Reshaping a minibinder for a response regulator receiver domain

A phenylalanine juts from a helix of the target, with an isoleucine and a cluster of acidic residues to one side and another phenylalanine to the other. The target is the receiver domain of a two-component response regulator from Flavobacteriaceae, and its partner is a helical minibinder of 66 residues. All structures and effects on binding here are computational predictions rather than measurements.

Target sequence: MEPSFHLCIIDDDEIYRFTTIQSVKFLGKEHKSSVFSNGEDALAFITENLDKPAVLPDFIFLDIDMPIMDGFQFLEGYRPLVPKIGKSIEIYMVSSSVDPEDIERARAYPMVVDYISKPLDSDRLKTIMNAG

Starting binder sequence: MSEEERRELLERLAEKYFRLYVESDSEEDRDRAVDKLREVARAKGKKLSRERVVEQLEKSRKALRQ

A model of the two together, with the target as the first chain:
């Protein structure tokens, strides 16, 4: 059976990526997952596939603290790509940071749907995946 | 068995044991998932603290069961 959506996780925490993917599966949602450990690799993937919206994700879970290119640097690089992308991609910032400055900064990016503190519980996951 | 095939097997085993742990709260299954995840990390040249992996799996299970 084909997956109903494509989830992309951009986070250098391998255990968090693992548990998030399992949480989605535990809720009975068939999906495709793409994982990147930094913003640079994720941004390259998106840039390479601008003309192939079917390959691009439907949802992005984006961490802040990552090596090479952090979450805010990813958003800056992503911003000029938005008008070139032929689909709606929902970006959620998912971070262990509770710093109000990080939260406020994230809200200044119009492509970011919400800022969610880790861990991402089952009710929030259901809401996100059913909103599509 | 190639290194890629071994890594894939370890990932599937970690998935199996984590799902069992979520369903049954079995410390044995949690510890098996932890061991497999640490093996996957080592294959990638990373060394994960056992205690931190345990803590993360426990936190994730709690969030899933809410």
């Amino acid at each position: 059976m084909e997956p109903s959506f494509h989830l992309c996780i951009i986070d250098d925490d391998e255990i968090y990526r693992f548990t998030t993917i399992q949480s989605v599966k535990f809720l009975g949602k068939e999906h495709k997952s793409s994982v990147f450990s930094n913003g640079e690799d994720a941004l390259a993937f998106i840039t390479e596939n601008l003309d192939k919206p079917a390959v691009l994700p439907d949802f992005i879970f984006l961490d802040i603290d990552m090596p090479i290119m952090d979450g805010f640097q990813f958003l800056e690089g992503y911003r000029p790509l938005v008008p070139k992308i032929g689909k709606s991609i929902e970006i959620y910032m998912v971070s262990s940071s509770v710093d109000p400055e990080d939260i406020e900064r994230a809200r200044a990016y119009p492509m970011v749907v919400d800022y969610i503190s880790k861990p991402l519980d089952s009710d929030r996951l259901k809401t996100i995946m059913n909103a599509g | 068995m190639s290194e890629e095939e071994r890594r894939e097997l370890l990932e599937r085993l970690a998935e199996k044991y984590f799902r069992l742990y979520v369903e049954s709260d079995s410390e044995e299954d949690r510890d098996r998932a932890v061991d497999k995840l640490r093996e996957v990390a080592r294959a990638k040249g990373k060394k994960l603290s056992r205690e931190r992996v345990v803590e993360q799996l426990e936190k994730s299970r709690k969030a899933l069961r809410q």

Each variant is made from the parent sequence, meaning the best design so far, and compared with it. Residues belong to the binder unless marked as the target's.

Problem: Is Ala14Tyr/Leu64Ile likely to hurt the interaction with the target?

Solution: Yes, it is predicted to hurt it badly. In the parent, Ala14 of the first helix rests against target Phe18, and Leu64 of the third helix lies on target Ser23 and Phe26. The variant cannot be placed reliably on the target. Tyrosine may be too large, or isoleucine's branch near the backbone may fit poorly, but this pairing cannot separate the effects.

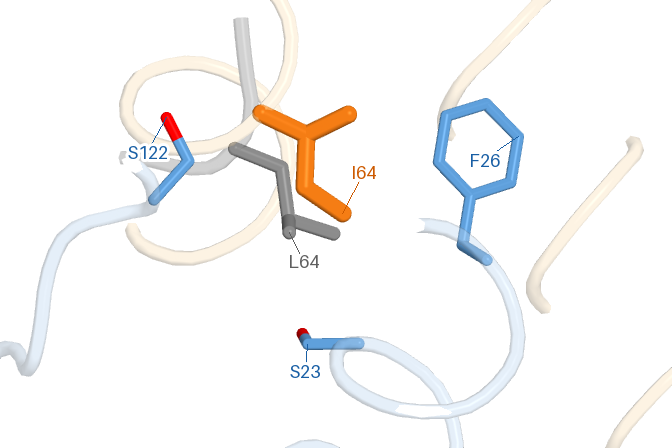
Leu64Ile is shown near target Ser23, Phe26 and Ser122, with the old side chain gray, the new one orange and target residues blue. Throughout, dashed lines are the polar contacts of just the one model drawn; the text follows the consensus of the predictions, so the two can differ.

Problem: Does Arg52Tyr tend to improve or spoil binding?

Solution: It improves predicted binding. Arg52, in the third helix, has no lasting contact with the target, whereas tyrosine hydrogen-bonds to target Asp13 and leans on target Ile15. Glu15 also gains packing against target Lys25. Tyrosine probably suits this spot because its ring covers a hydrophobic side chain while its hydroxyl reaches a neighboring carboxylate. Arg52Tyr joins the parent sequence.

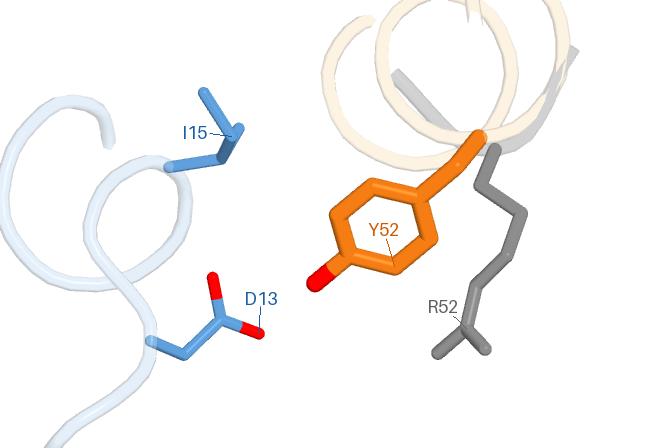
Arg52Tyr is shown with target Asp13 and Ile15.

Problem: What does Tyr52Phe do to binding?

Solution: It impairs modelled binding. Without the hydroxyl, the hydrogen bond to target Asp13 disappears, and the ring only grazes target Asp13 and Ile15. A new hydrogen bond from Lys46 to the backbone of target Asp12 does not make up the loss. The hydroxyl thus appears to help seat the ring, and Tyr52 stays.

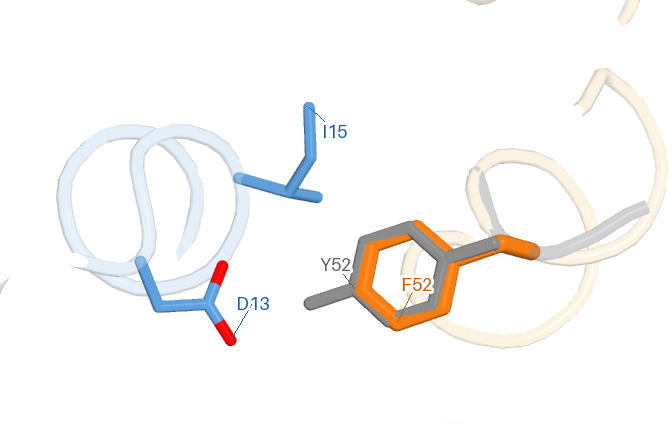
Tyr52Phe is shown with target Asp13 and Ile15.

Problem: Before Ala14Arg/Tyr52Asp goes on the order sheet, does it hurt binding?

Solution: Yes, predicted binding suffers greatly. No dependable complex emerges, so only the old contacts offer clues. Arginine puts a long, charged chain where alanine meets target Phe18. Aspartate removes the ring from target Ile15 and may repel target Asp13. Either replacement could be responsible, and neither is kept.

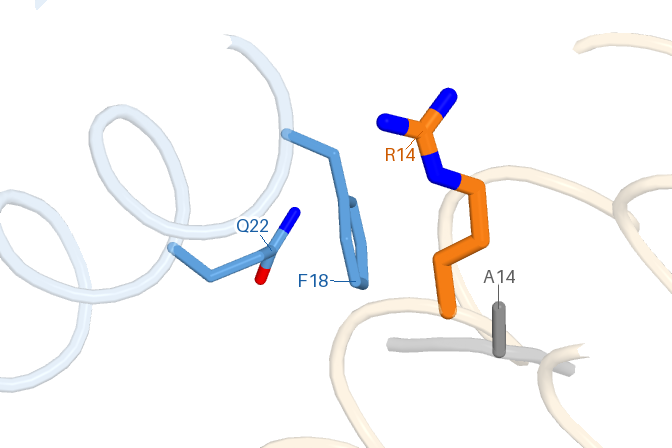
Ala14Arg is shown with target Phe18 and Gln22.

Problem: Which is expected to bind more tightly, the Lys46Leu variant or the parent sequence?

Solution: The parent sequence. Its Lys46, in the loop before the third helix, only brushes target Asp12 and Glu14. Leucine settles against target Glu14, while Glu23 gains contact with target Phe26 and Leu64 with target Leu27. However, Leu37 and Val53 both lose target Ile15. That loss, or the removal of a positive charge beside an acidic patch, may explain the decline.

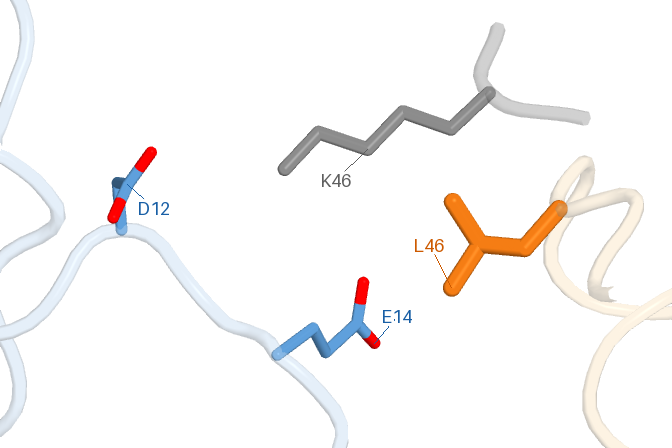
Lys46Leu is shown with target Asp12 and Glu14.

Problem: Is Ser60Lys likely to hurt the interaction?

Solution: Yes, the computed loss is large. Ser60, in the third helix, sits against target Thr19, and with lysine there the binder finds no convincing position. A plausible reason is that this close approach of helices cannot house a long side chain whose charged tip needs water. Ser60 stays.

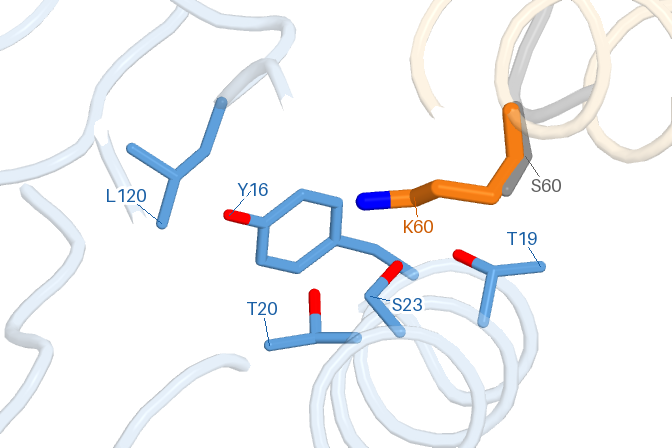
Ser60Lys is shown with target Tyr16, Thr19, Thr20, Ser23 and Leu120.

Problem: Does Leu37Tyr tend to improve or spoil binding?

Solution: It is predicted to spoil it severely. Leu37 reaches from the second helix to target Ile15 and Phe18, a good hydrophobic match, whereas the variant has no trustworthy bound arrangement. The longer, rigid tyrosine may crowd the patch or bury its hydroxyl without a partner. Leu37 is retained.

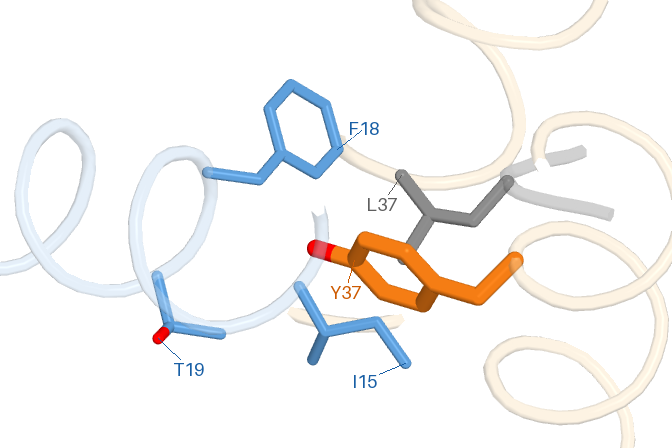
Leu37Tyr is shown with target Ile15, Phe18 and Thr19.

Problem: What does Tyr52Arg/Ser60Pro do to binding?

Solution: It impairs predicted binding. Arginine hardly reaches target Asp13, giving up tyrosine's hydrogen bond there and its packing on target Ile15, although Gln56 now bonds to that aspartate. Proline keeps serine's contact with target Thr19 but may strain the helix, and Leu57 loses target Phe18. The earlier comparison of arginine and tyrosine suggests that the reversal alone could account for a decline. The parent sequence stands.

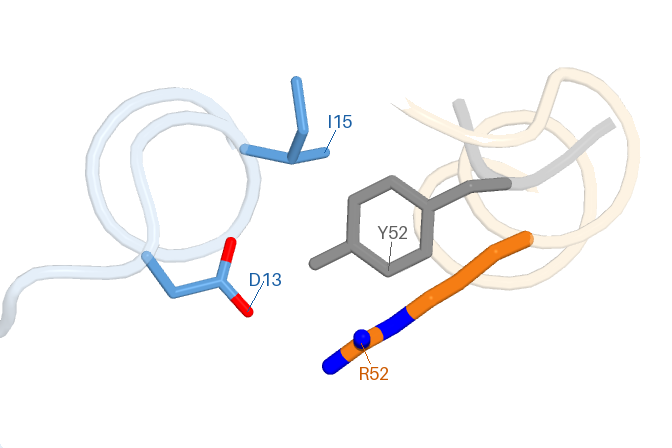
Tyr52Arg is shown with target Asp13 and Ile15.

Problem: Before Leu48Tyr is ordered, should any harm to binding be expected?

Solution: No, it is predicted to help. Leu48, in the loop, touches target Ile15. Tyrosine keeps that contact, lies against target Glu14 and hydrogen-bonds to its backbone. Nearby, Lys46 bonds to the backbone of target Asp12, and Tyr52 packs against target Asp13. There are costs: Lys46 nears the like charge of target Arg17, and Glu15, Leu37 and Leu57 each lose some packing. The loop seems to have room for a ring, and the hydroxyl's backbone partner probably makes the exchange worthwhile. Leu48Tyr is carried forward with Arg52Tyr.

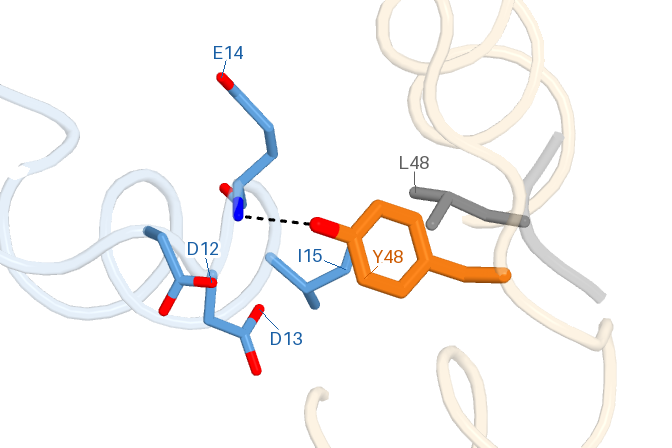
Leu48Tyr is shown with target Asp12, Asp13, Glu14 and Ile15.

Problem: Which should bind more tightly, the Glu3Pro variant or the parent sequence?

Solution: Neither, as the predictions look equivalent. Position 3 makes no stable target contact with either side chain, and proline is often tolerated at the start of a helix. Ser60 loses a hydrogen bond to target Ser23 at no evident cost. The replacement is not kept.

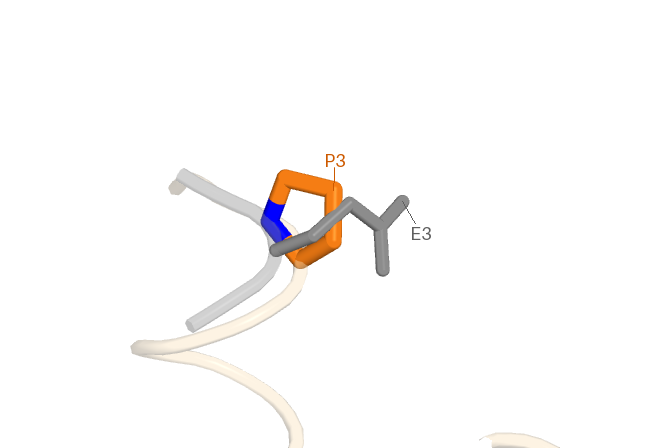
Glu3Pro is shown with no target residue close enough to draw.

Problem: Is Ala14Tyr alone likely to hurt the interaction?

Solution: Yes, predicted binding falls sharply. Alanine's contact with target Phe18 gives way to a complex too uncertain to interpret. This replacement is therefore damaging without Leu64Ile, whose own effect remains unknown. Together with the arginine-containing variant, it suggests that the target ring leaves room for only a small side chain here. Ala14 stays.

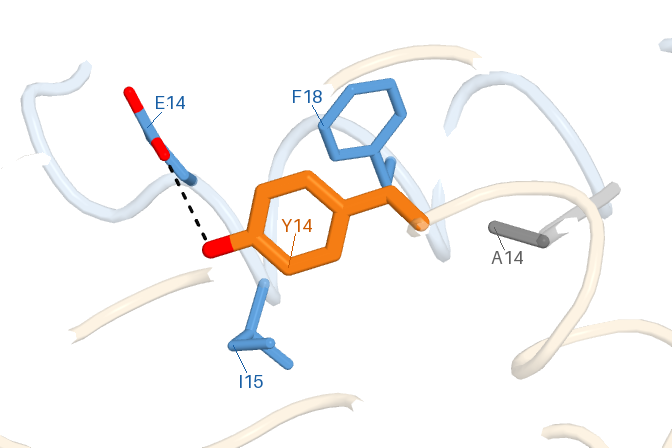
Ala14Tyr is shown with target Glu14, Ile15 and Phe18.

Problem: Does Arg19Met tend to improve or spoil binding?

Solution: It seems to do neither in the prediction. Arg19, in the first helix, skims target Gln22, Lys25 and Phe26, and methionine packs against them all. Meanwhile, Lys46 loses both a salt bridge to target Glu14 and its unfavorable closeness to target Arg17. These changes may cancel, or the added packing may be worth little. Arg19 remains.

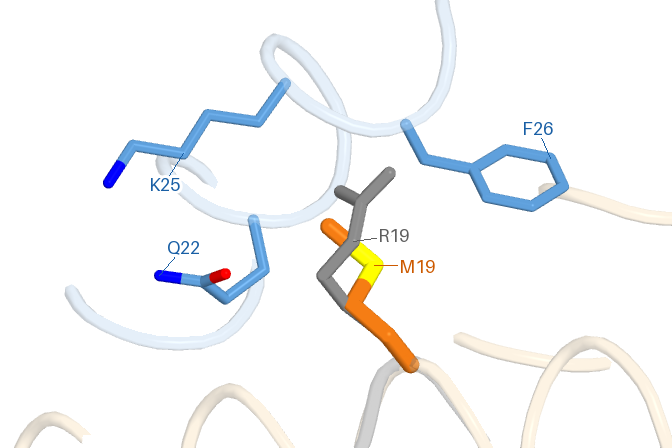
Arg19Met is shown with target Gln22, Lys25 and Phe26.

Problem: What does Gln56Glu do to binding?

Solution: It leaves modelled binding about the same. Both side chains reach from the third helix to target Ile15, presumably because their similar shapes serve equally well regardless of charge. Lys46 again loses its pairing with target Glu14 and its proximity to target Arg17. The parent sequence is unchanged.

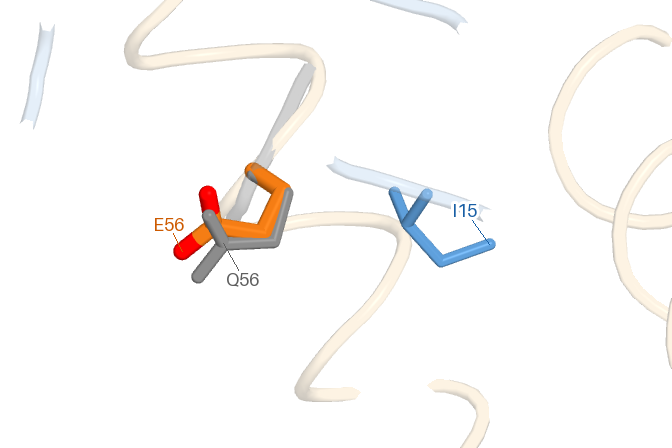
Gln56Glu is shown with target Ile15.

Problem: Before Glu23Asp goes on the order sheet, does it hurt binding?

Solution: Yes, computed binding suffers heavily. Glu23, in the first helix, lies against target Phe26, while the aspartate variant has no reliable placement. Aspartate keeps the charge but is shorter and less favorable in helices, so lost reach or local stability may contribute. The old contact alone does not explain so large an effect. Glu23 stays.

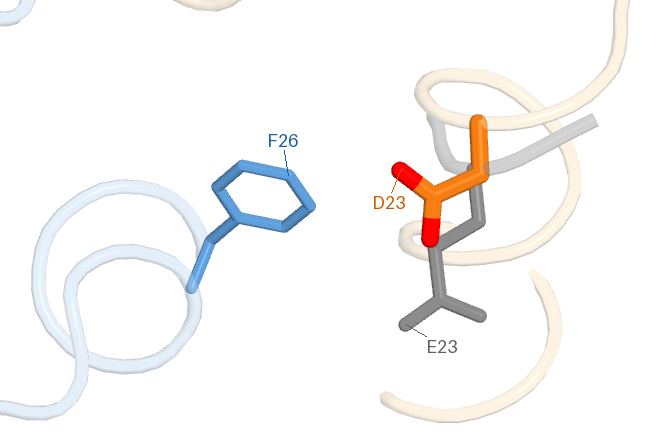
Glu23Asp is shown with target Phe26.

Problem: Which is expected to bind more tightly, the Phe18Thr/Ser60Leu variant or the parent sequence?

Solution: Neither has a clear predicted advantage. The binder's Phe18, in the first helix, contacts target Phe18 and Gln22, and threonine keeps only the former. Leu60 still meets target Thr19 and trades serine's hydrogen bond to target Ser23 for packing. Both replacements may be neutral, or one may offset the other. Neither is kept, but leucine's fit suggests that the trouble with lysine involves more than bulk.

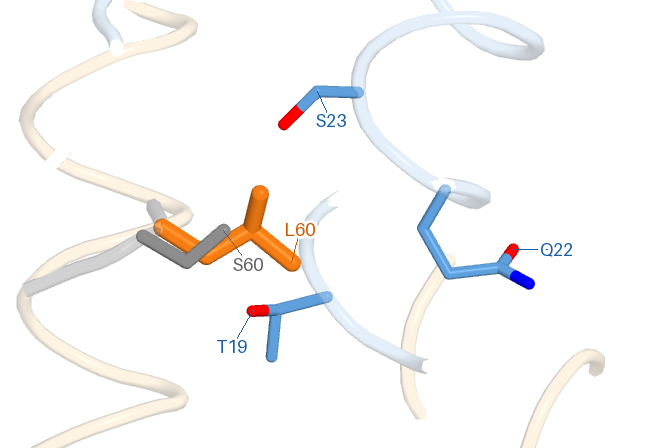
Ser60Leu is shown with target Thr19, Gln22 and Ser23.

Problem: Is Ser60Thr/Ala63Gln likely to hurt the interaction?

Solution: No, it is expected to help. Thr60 stays against target Thr19 but lacks the hydrogen bond to target Ser23. Near the end of the third helix, Gln63 rests on target Asp121 as alanine does, and a backbone hydrogen bond still links it to target Ser122. Leu57 regains target Phe18. The larger side chains may seat the helix more snugly, although the contacts give no clear explanation and neither replacement can be credited alone. Both enter the parent sequence.

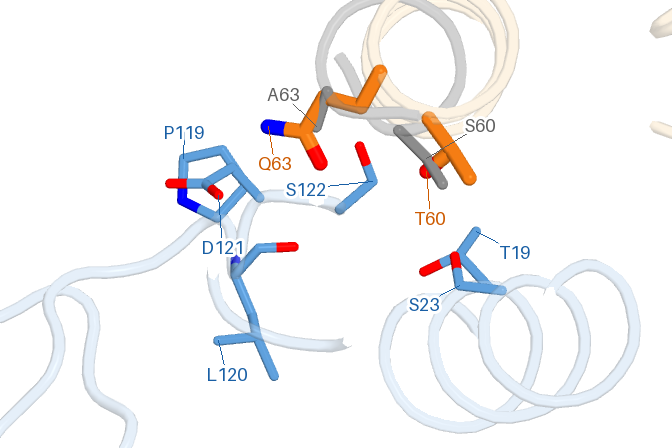
Ser60Thr/Ala63Gln is shown with target Thr19, Ser23, Pro119, Leu120, Asp121 and Ser122.

Problem: Does Gln56Ala tend to improve or spoil binding?

Solution: It is predicted to do neither. Glutamine lies on target Ile15, whereas alanine makes only glancing contact with target Ile15 and Thr19. Tyr48, Tyr52 and Val53 probably cover that isoleucine well enough already. Gln56 is retained.

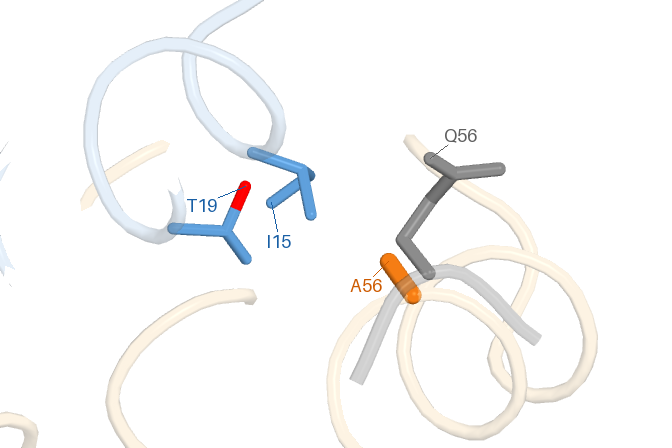
Gln56Ala is shown with target Ile15 and Thr19.

The best design overall carries Leu48Tyr/Arg52Tyr/Ser60Thr/Ala63Gln. It fares far better than the starting binder in the predictions, and its interface is modelled with confidence.

Final binder sequence: MSEEERRELLERLAEKYFRLYVESDSEEDRDRAVDKLREVARAKGKKYSREYVVEQLEKTRKQLRQ

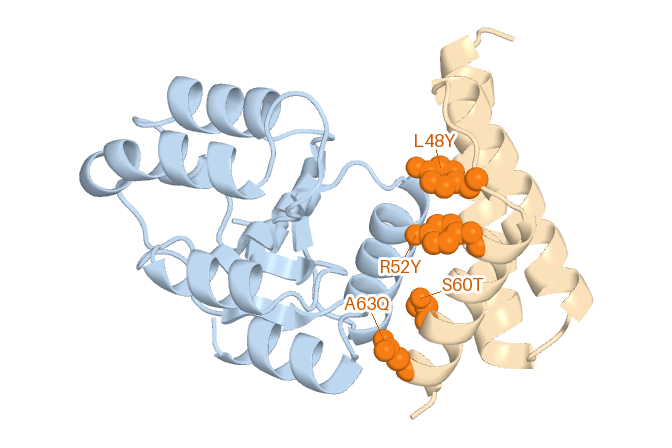
The whole final complex is shown with the target pale blue, the binder pale orange and the side chains that differ from the start as orange spheres.

Against this target, the predictions favor close packing around target Ile15 and Phe18, bordered by hydrogen bonds to the acidic stretch from target Asp12 to Glu14. Tyrosine suits binder positions 48 and 52, where it both covers the isoleucine and finds a polar partner. Beside target Phe18, the preference is for a small residue at 14 and leucine over tyrosine at 37. Lysine is favored over leucine at 46, near the acidic stretch, and glutamate over aspartate at 23, near target Phe26. Opposite target Thr19, an uncharged residue is preferred at 60, with threonine doing best in combination with Gln63. Positions 3, 19 and 56 accept the replacements tried without clear gain, so extra contact alone is no guarantee of improvement.

The predictions argue most strongly against added bulk at 14 or 37, lysine at 60 and a shortened side chain at 23, and they also discourage giving up the hydroxyl of Tyr52.